# Nanobody mutations at the surface of a DUF952 domain protein

The target was a DUF952 domain-containing protein, and the binder was a 119-residue nanobody.

Target sequence: MIFHITRMEEWEKATQEGMYTSQHLEKEGFIHCADPHQIIKVANSLFQNQTGLAILAIDPTQVSAEIKYEDLYNVGEDFPHIYGPLNIEAVICVSTFGPENDGTFRLPTRMKELLRD

Starting nanobody: EVQLVESGGGLVQPGGSLRLSCAASGRTLWIAYMGWFRQAPGQEREFVALIFLPSGSTDYSDSAKGRFTISRDNAKNTVYLQMNSLKPEDTGVYFCAAELAEFDYWQYWGQGTQVTVSS

Backbone model:
């Protein structure tokens, strides 16, 4: 299972259109994702104090576009990247995603339960 | 935390060429874009060129297309702006900038390097 953070309005648009694309996909050619052990570090590094976010839990076996593990931003570890539009059938859980009182993020309980096994 | 240092500016005659460099250092994690902006005295800072570091994809302002080329050295966290067929209108301070992944604004700026095109 991999995760993607986006704006809630971008997810709402995707459900209407049947496919998730983002401004980053159009400009950059991929959707940036993270493994379970990476996602909170990504959130705290890039999204701190931001509101209006959604987190998507994605089944990588159902994603129609190619997934590549790459260190595109020189972080020191590889991240999953989806090279094309994301078919919404591959998204198995969506949650609002907001910072805690201290401005940092935690994985929503629903998402933690998906990972317990 | 990211420091950007420009170099390569100077005085050149119309029709001449210059190559600017911008080296990124410090906490260079998550940099997605690097680019060049310029500002003439009394004018707003304007976009010149950018490069998306993961793929090398580029974009240029209308005034830069066909004359300027942005490129990257992956190993050095350095971008270059090759400026050919320079005109007096290209005179200004050239700033390097960097944008982190998943942002849509330029977080880090260099101090600038002067480019002067005059006969």
């Amino acid at each position: 299972m991999i995760f993607h953070i986006t704006r809630m309005e971008e997810w709402e648009k995707a459900t209407q259109e049947g496919m998730y694309t983002s401004q980053h996909l159009e400009k950059e050619g991929f959707i940036h994702c993270a493994d379970p052990h990476q996602i909170i570090k990504v959130a705290n590094s890039l999204f701190q104090n931001q509101t209006g976010l959604a987190i998507l839990a994605i089944d990588p076996t159902q994603v129609s576009a190619e997934i590549k593990y790459e260190d595109l931003y020189n972080v020191g570890e590889d991240f999953p990247h989806i090279y094309g539009p994301l078919n919404i059938e591959a998204v198995i859980c969506v949650s609002t995603f907001g910072p805690e009182n201290d401005g940092t993020f935690r994985l929503p309980t629903r998402m933690k339960e998906l990972l317990r096994d | 935390e990211v420091q950007l240092v420009e170099s390569g500016g100077g005085l050149v005659q119309p029709g001449g060429s210059l190559r600017l460099s911008c080296a990124a250092s410090g906490r260079t994690l998550w940099i997605a874009y690097m680019g060049w902006f310029r500002q003439a005295p009394g004018q707003e800072r304007e976009f010149v060129a950018l490069i998306f570091l993961p793929s090398g994809s580029t974009d240029y302002s209308d005034s830069a297309k066909g004359r300027f080329t942005i490129s990257r050295d992956n190993a050095k966290n350095t971008v270059y702006l090759q400026m050919n067929s320079l005109k007096p209108e290209d005179t200004g301070v050239y700033f390097c900038a960097a944008e982190l992944a998943e942002f849509d604004y330029w977080q880090y700026w260099g101090q600038g390097t002067q480019v002067t095109v005059s006969s």

The target site combined helical residues (including His24, Lys27, Glu28, Val42, Ser45 and Leu46), loop residues (including Phe30, His32, Phe47 and Leu72 to Val75) and the strand residues His4 and Phe79. Numbering is sequential along each chain and follows no antibody scheme.

All structures were modelled, and every binding outcome is a prediction drawn from those models rather than a measurement. Each variant was built on and compared with the working design, the best one up to that point.

## 1. W30M

Binder Trp30, in CDR1, had no assignable contacts because the starting nanobody lacked a reliable pose. W30M appeared detrimental to predicted binding and was dropped. The variant could not be placed reliably either, so contacts offered no explanation.

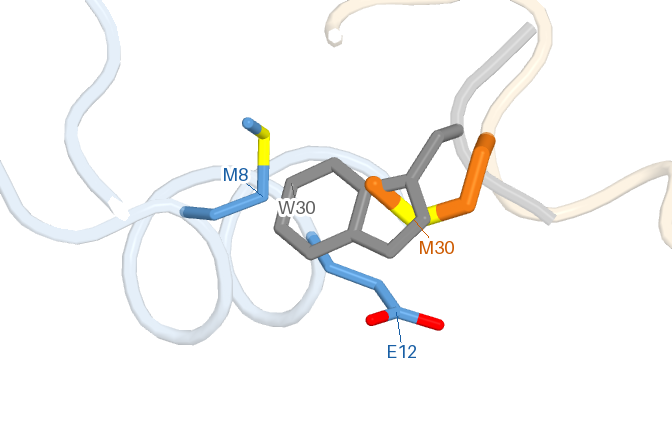
W30M near target Met8 and Glu12, with the old binder laid onto the new pose (old side chain gray, new one orange, target residues blue). Dashes in these pictures mark polar contacts in a single prediction; a bond that most other predictions lack is treated as absent in the text.

## 2. F103H

Binder Phe103, in CDR3, likewise had no defined partners. For predicted binding to the target, F103H was highly beneficial, and the variant became the working design. The nanobody now adopted a well-defined pose, in which His103 lay against target Leu46 and hydrogen-bonded to its backbone. Histidine keeps a flat ring but adds polar nitrogens, which probably supplied an anchor that phenylalanine could not.

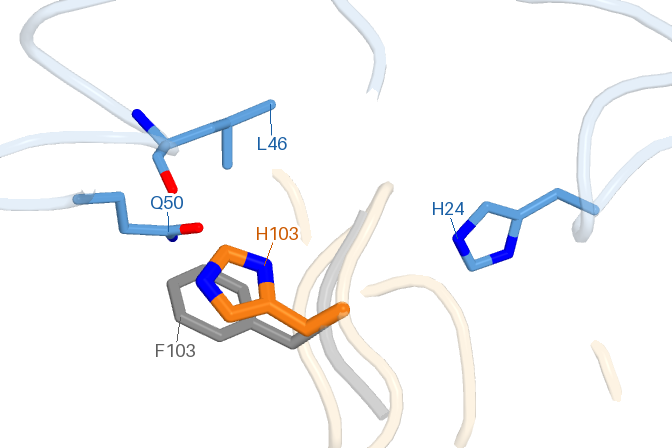
F103H with target His24, Leu46 and Gln50.

## 3. F52I

Binder Phe52, in CDR2, rested against target Glu28 and Phe30. The F52I change seemed to hurt modelled binding severely and was discarded. Ile52 only grazed target Lys27, suggesting that a branched side chain could not replace the ring's broad face. Binder Tyr33 lost its hydrogen bond to target Glu28, and His103 its packing on Leu46. New contacts, from binder Tyr33 to Lys27 and from the Glu102 backbone to His24, did not compensate.

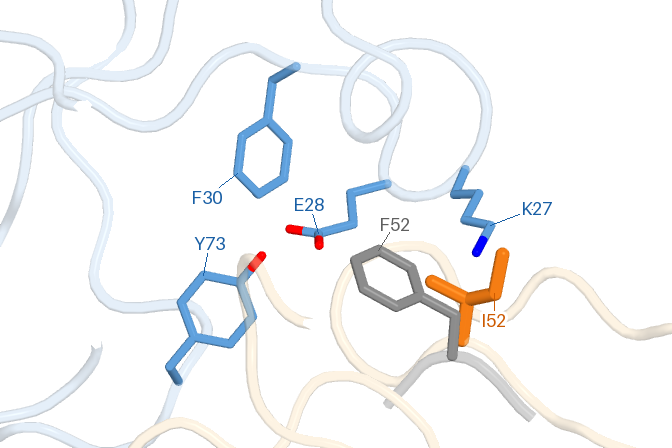
F52I with target Lys27, Glu28, Phe30 and Tyr73.

## 4. F52Y

This mutation added a hydroxyl to the binder ring that contacted target Glu28 and Phe30. With F52Y, the binder was predicted to grip the target far more loosely than the working design, which was retained. Tyr52 kept the packing and hydrogen-bonded to target Glu28 and Tyr73. Binder Glu99 also gained a salt bridge to Lys27, and Glu102 a backbone hydrogen bond to His24. However, binder Tyr33 moved against Lys27 and again lost its bond to Glu28, a rearrangement that may have outweighed these additions.

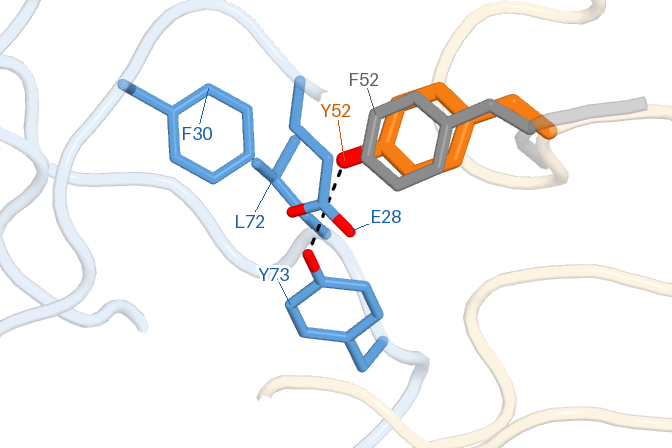
F52Y with target Glu28, Phe30, Leu72 and Tyr73.

## 5. A32P and P54L

Binder Ala32 (CDR1) touched target Tyr73, and Pro54 (CDR2) touched both Leu72 and Tyr73. In the A32P/P54L variant, predicted recognition of the target was much poorer than in the working design, and neither mutation was kept. No reliable pose remained. Adding one proline and removing another could have reshaped both loops, but the two effects could not be separated.

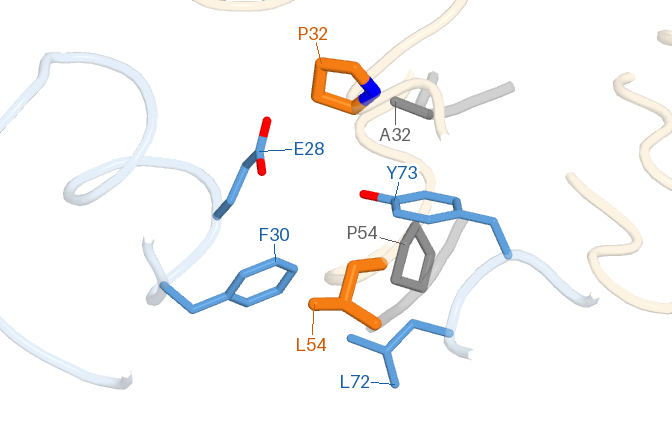
A32P and P54L with target Glu28, Phe30, Leu72 and Tyr73.

## 6. A101K

Binder Ala101, in CDR3, set its methyl group against target Tyr73. A101K appeared strongly detrimental to computed binding and was rejected. The model no longer settled on a pose, plausibly because a long, charged side chain did not fit beside the tyrosine ring.

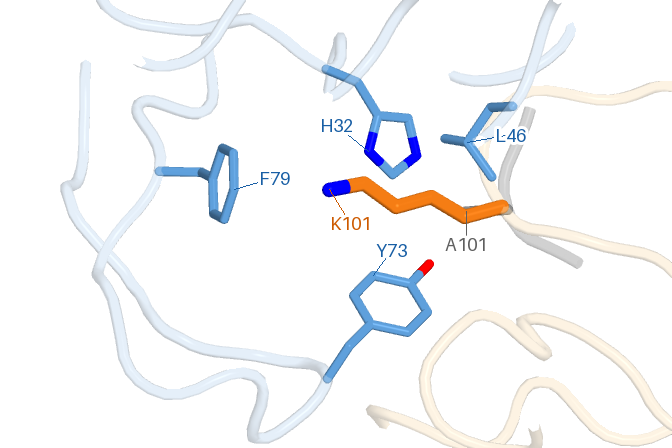
A101K with target His32, Leu46, Tyr73 and Phe79.

## 7. A32F and A101H

Both binder alanines that contacted target Tyr73 were replaced with rings. For predicted binding, the A32F/A101H pair was very harmful, and both alanines stayed. The binder's placement became uncertain. Crowding around Tyr73 was a likely cause, although either mutation might have been responsible.

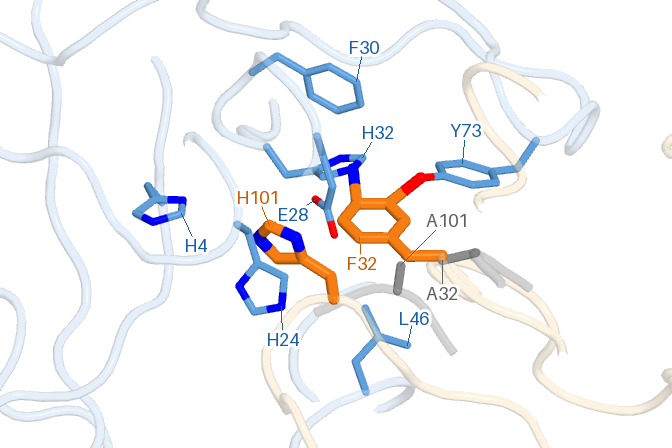
A32F and A101H with target His4, His24, Glu28, Phe30, His32, Leu46 and Tyr73.

## 8. W30Y

In the working design, binder Trp30 packed against target His32, Val42, Ser45, Leu46, Tyr73, Val75 and Phe79, and shared a backbone-to-backbone hydrogen bond with Tyr73. The W30Y change seemed to hurt predicted binding badly and was not adopted. Tyr30 lost His32, Val42 and the backbone bond, suggesting that a single ring underfilled this largely hydrophobic pocket. Binder Tyr33 traded its hydrogen bond with Glu28 for contacts with Lys27, which also formed a salt bridge with binder Glu99.

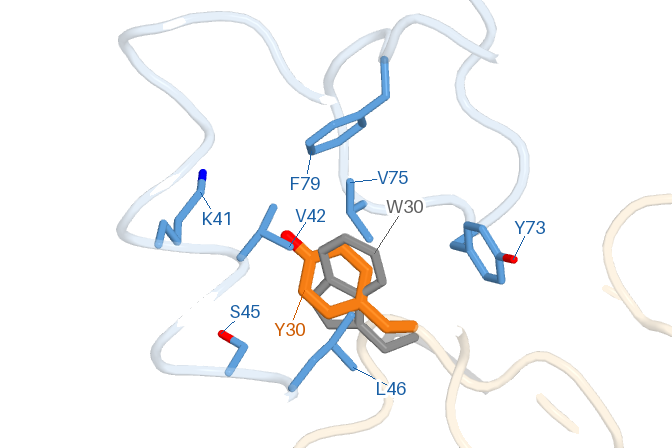
W30Y with target Lys41, Val42, Ser45, Leu46, Tyr73, Val75 and Phe79.

## 9. A32Y

Binder Ala32, which abutted target Tyr73, was now mutated alone. Once A32Y was made, the binder was expected to hold the target much more loosely than the working design, so alanine remained. The variant had no dependable pose. As with the earlier pair containing A32F, the likely problem was too little room for a ring.

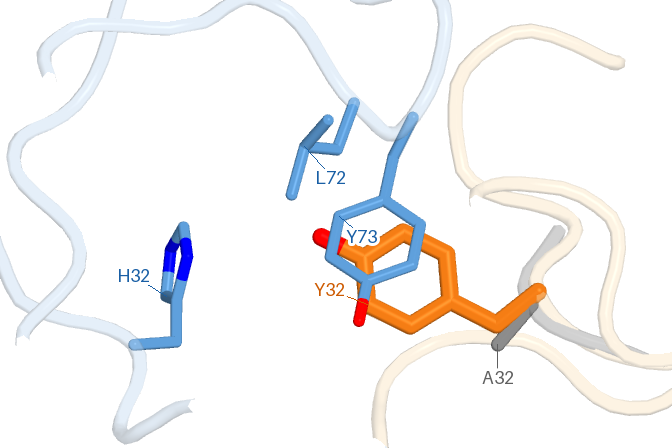
A32Y with target His32, Leu72 and Tyr73, the variant laid onto the earlier design's pose.

## 10. E102D

Binder Glu102, in CDR3, lay against target Leu46 and Phe47, with its negative charge close to that of Glu28. In the E102D variant, modelled recognition was far poorer than in the working design, and glutamate was kept. No clear pose emerged. Aspartate has the same charge but one less methylene, so it may have sacrificed packing without relieving the repulsion.

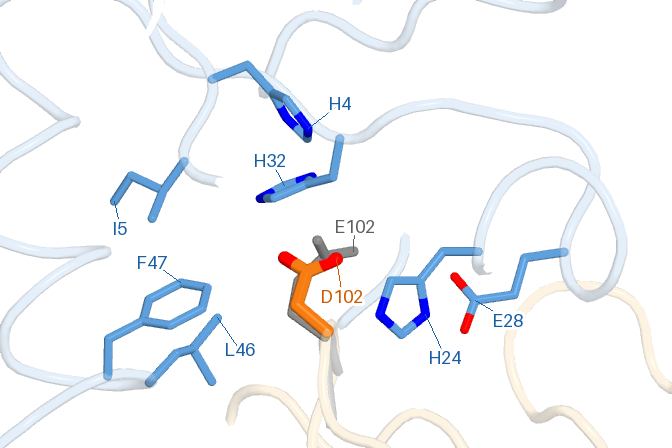
E102D with target His4, Ile5, His24, Glu28, His32, Leu46 and Phe47.

## 11. F52R and P54D

Binder Phe52 covered target Glu28 and Phe30, while Pro54 met Leu72 and Tyr73. Together, F52R and P54D appeared highly detrimental to predicted binding and were dropped. The binder could not be positioned reliably. Two nonpolar contacts had been exchanged for charged groups, which probably suited this surface poorly, though neither mutation could be blamed individually.

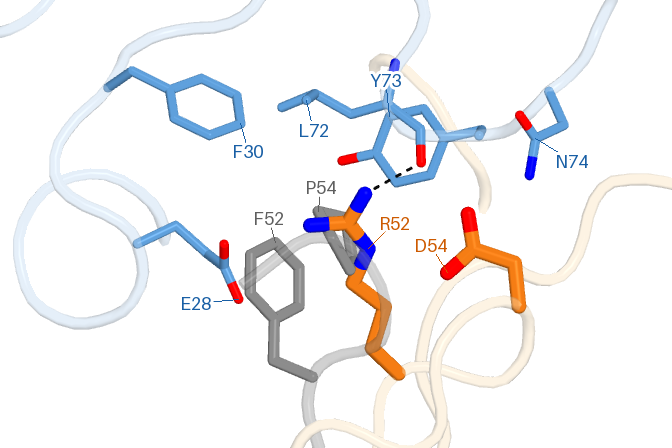
F52R and P54D with target Glu28, Phe30, Leu72, Tyr73 and Asn74.

## 12. P54Q

This variant changed only binder Pro54, the neighbor of target Leu72 and Tyr73. For computed binding, P54Q was very harmful, and proline was retained. The pose was lost, as in both pairs that removed this residue. Proline probably provided both a compact nonpolar contact and a backbone restraint that shaped CDR2.

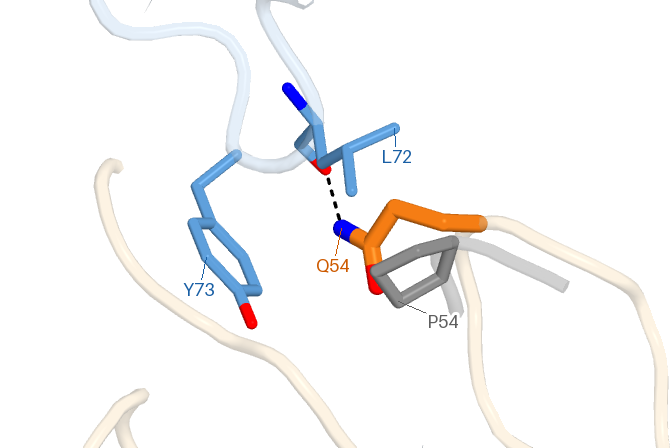
P54Q with target Leu72 and Tyr73.

## 13. L29S and Q107N

Binder Leu29 (CDR1) touched target Val75, whereas Gln107 (CDR3) had no persistent target contact. The L29S/Q107N change seemed to help predicted binding, and both mutations entered the working design. Ser29 still touched Val75, Asn107 remained uninvolved, and binder His103 ceased to pack on Leu46. These contacts did not explain the gain, and neither mutation was tested alone.

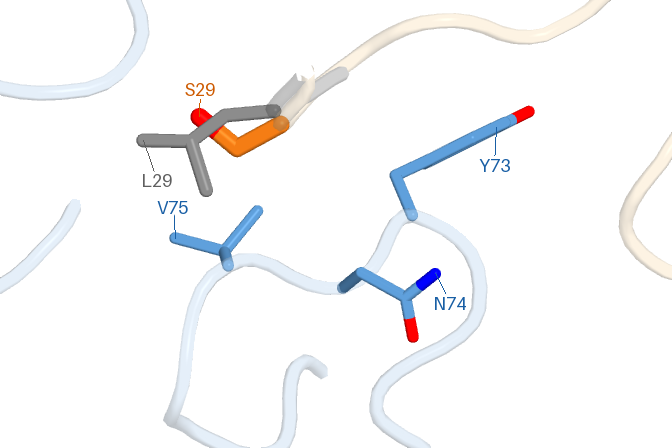
L29S with target Tyr73, Asn74 and Val75.

## 14. S55G

Binder Ser55, in CDR2, made no lasting contact with the target. With S55G, the binder was predicted to grip far more loosely than the working design, and serine stayed. Gly55 made no lasting contact either, so any effect was presumably indirect. Glycine's flexibility may have loosened the loop carrying Phe52 and Pro54.

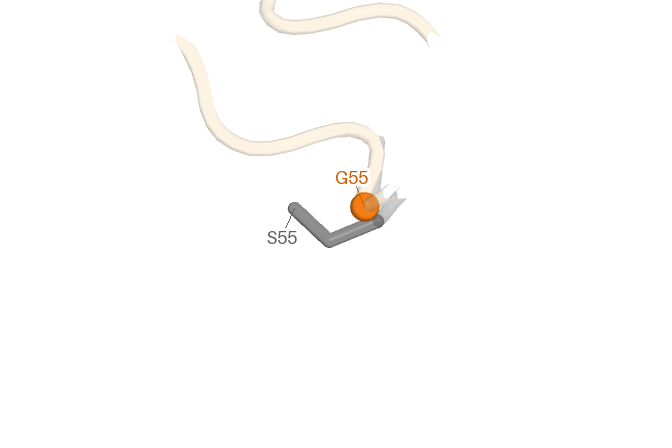
S55G, with no target residue close enough to be drawn.

## 15. F52Y

F52Y was tested again, now alongside Ser29 and Asn107, with binder Phe52 still resting on target Glu28 and Phe30. In this variant, predicted recognition was poorer than in the working design, and phenylalanine was kept. Tyr52 packed on Glu28 and Tyr73 and hydrogen-bonded to Tyr73, but left Phe30. Binder Tyr33 abandoned Glu28 for Lys27, and the salt bridge from binder Glu99 to Lys27 returned. In both backgrounds, the hydroxyl seemed to disturb the arrangement around Glu28.

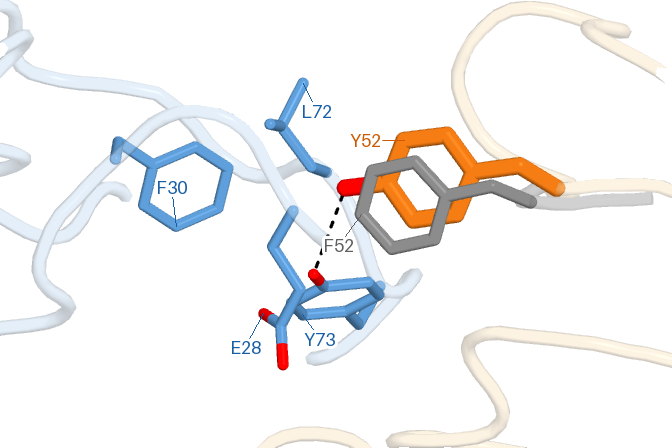
F52Y with target Glu28, Phe30, Leu72 and Tyr73.

## 16. E99Q

Binder Glu99, in CDR3, made only a glancing contact with target Lys27. E99Q appeared beneficial to predicted binding and was carried forward. Gln99 had no stable target contact, so the gain had no direct explanation. It did suggest that a negative charge was unnecessary here, consistent with the Lys27 salt bridge having formed only in less favorable variants.

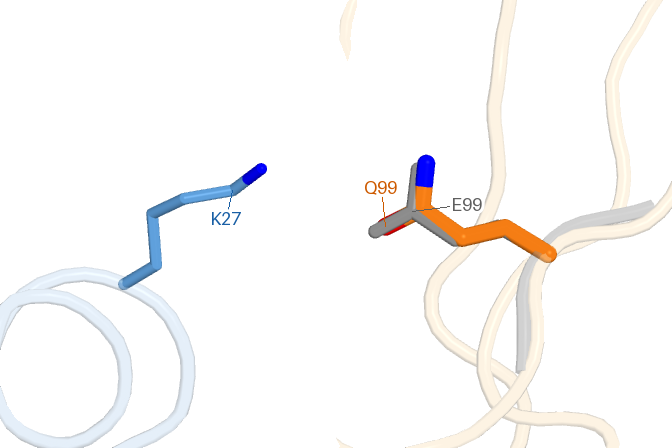
E99Q with target Lys27.

## Final design and target preferences

The best design carried L29S, E99Q, F103H and Q107N. It had a well-defined modelled interface and was predicted to bind far better than the starting nanobody.

Final nanobody: EVQLVESGGGLVQPGGSLRLSCAASGRTSWIAYMGWFRQAPGQEREFVALIFLPSGSTDYSDSAKGRFTISRDNAKNTVYLQMNSLKPEDTGVYFCAAQLAEHDYWNYWGQGTQVTVSS

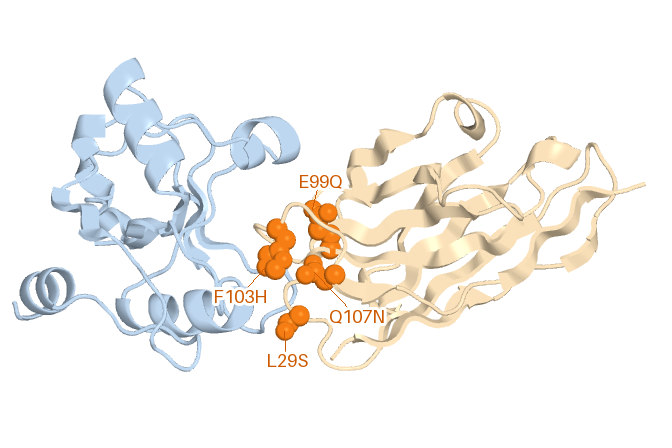
The whole final complex, with the target pale blue, the binder pale orange and side chains that differ from the start as orange spheres.

The predictions favored a large aromatic anchor, binder Trp30, in the pocket that included target Val42, Leu46, Val75 and Phe79. Around target Tyr73, they favored compact side chains: alanine at binder positions 32 and 101, and proline at 54. Binder Phe52 suited target Glu28 and Phe30, with Tyr33 hydrogen-bonded to Glu28.

In CDR3, the models preferred histidine at 103, bonded to the target Leu46 backbone, and neutral glutamine over glutamate at 99. They also preferred glutamate to aspartate at 102, where it reached Leu46 and Phe47 and, in the final design, bonded to His24 through its backbone.

The predictions argued against shrinking Trp30, enlarging either alanine, replacing Phe52 or Pro54, and placing glycine at 55. Extra hydrogen bonds or a salt bridge to target Lys27 did not improve predicted binding in any variant where binder Tyr33 lost its bond to Glu28.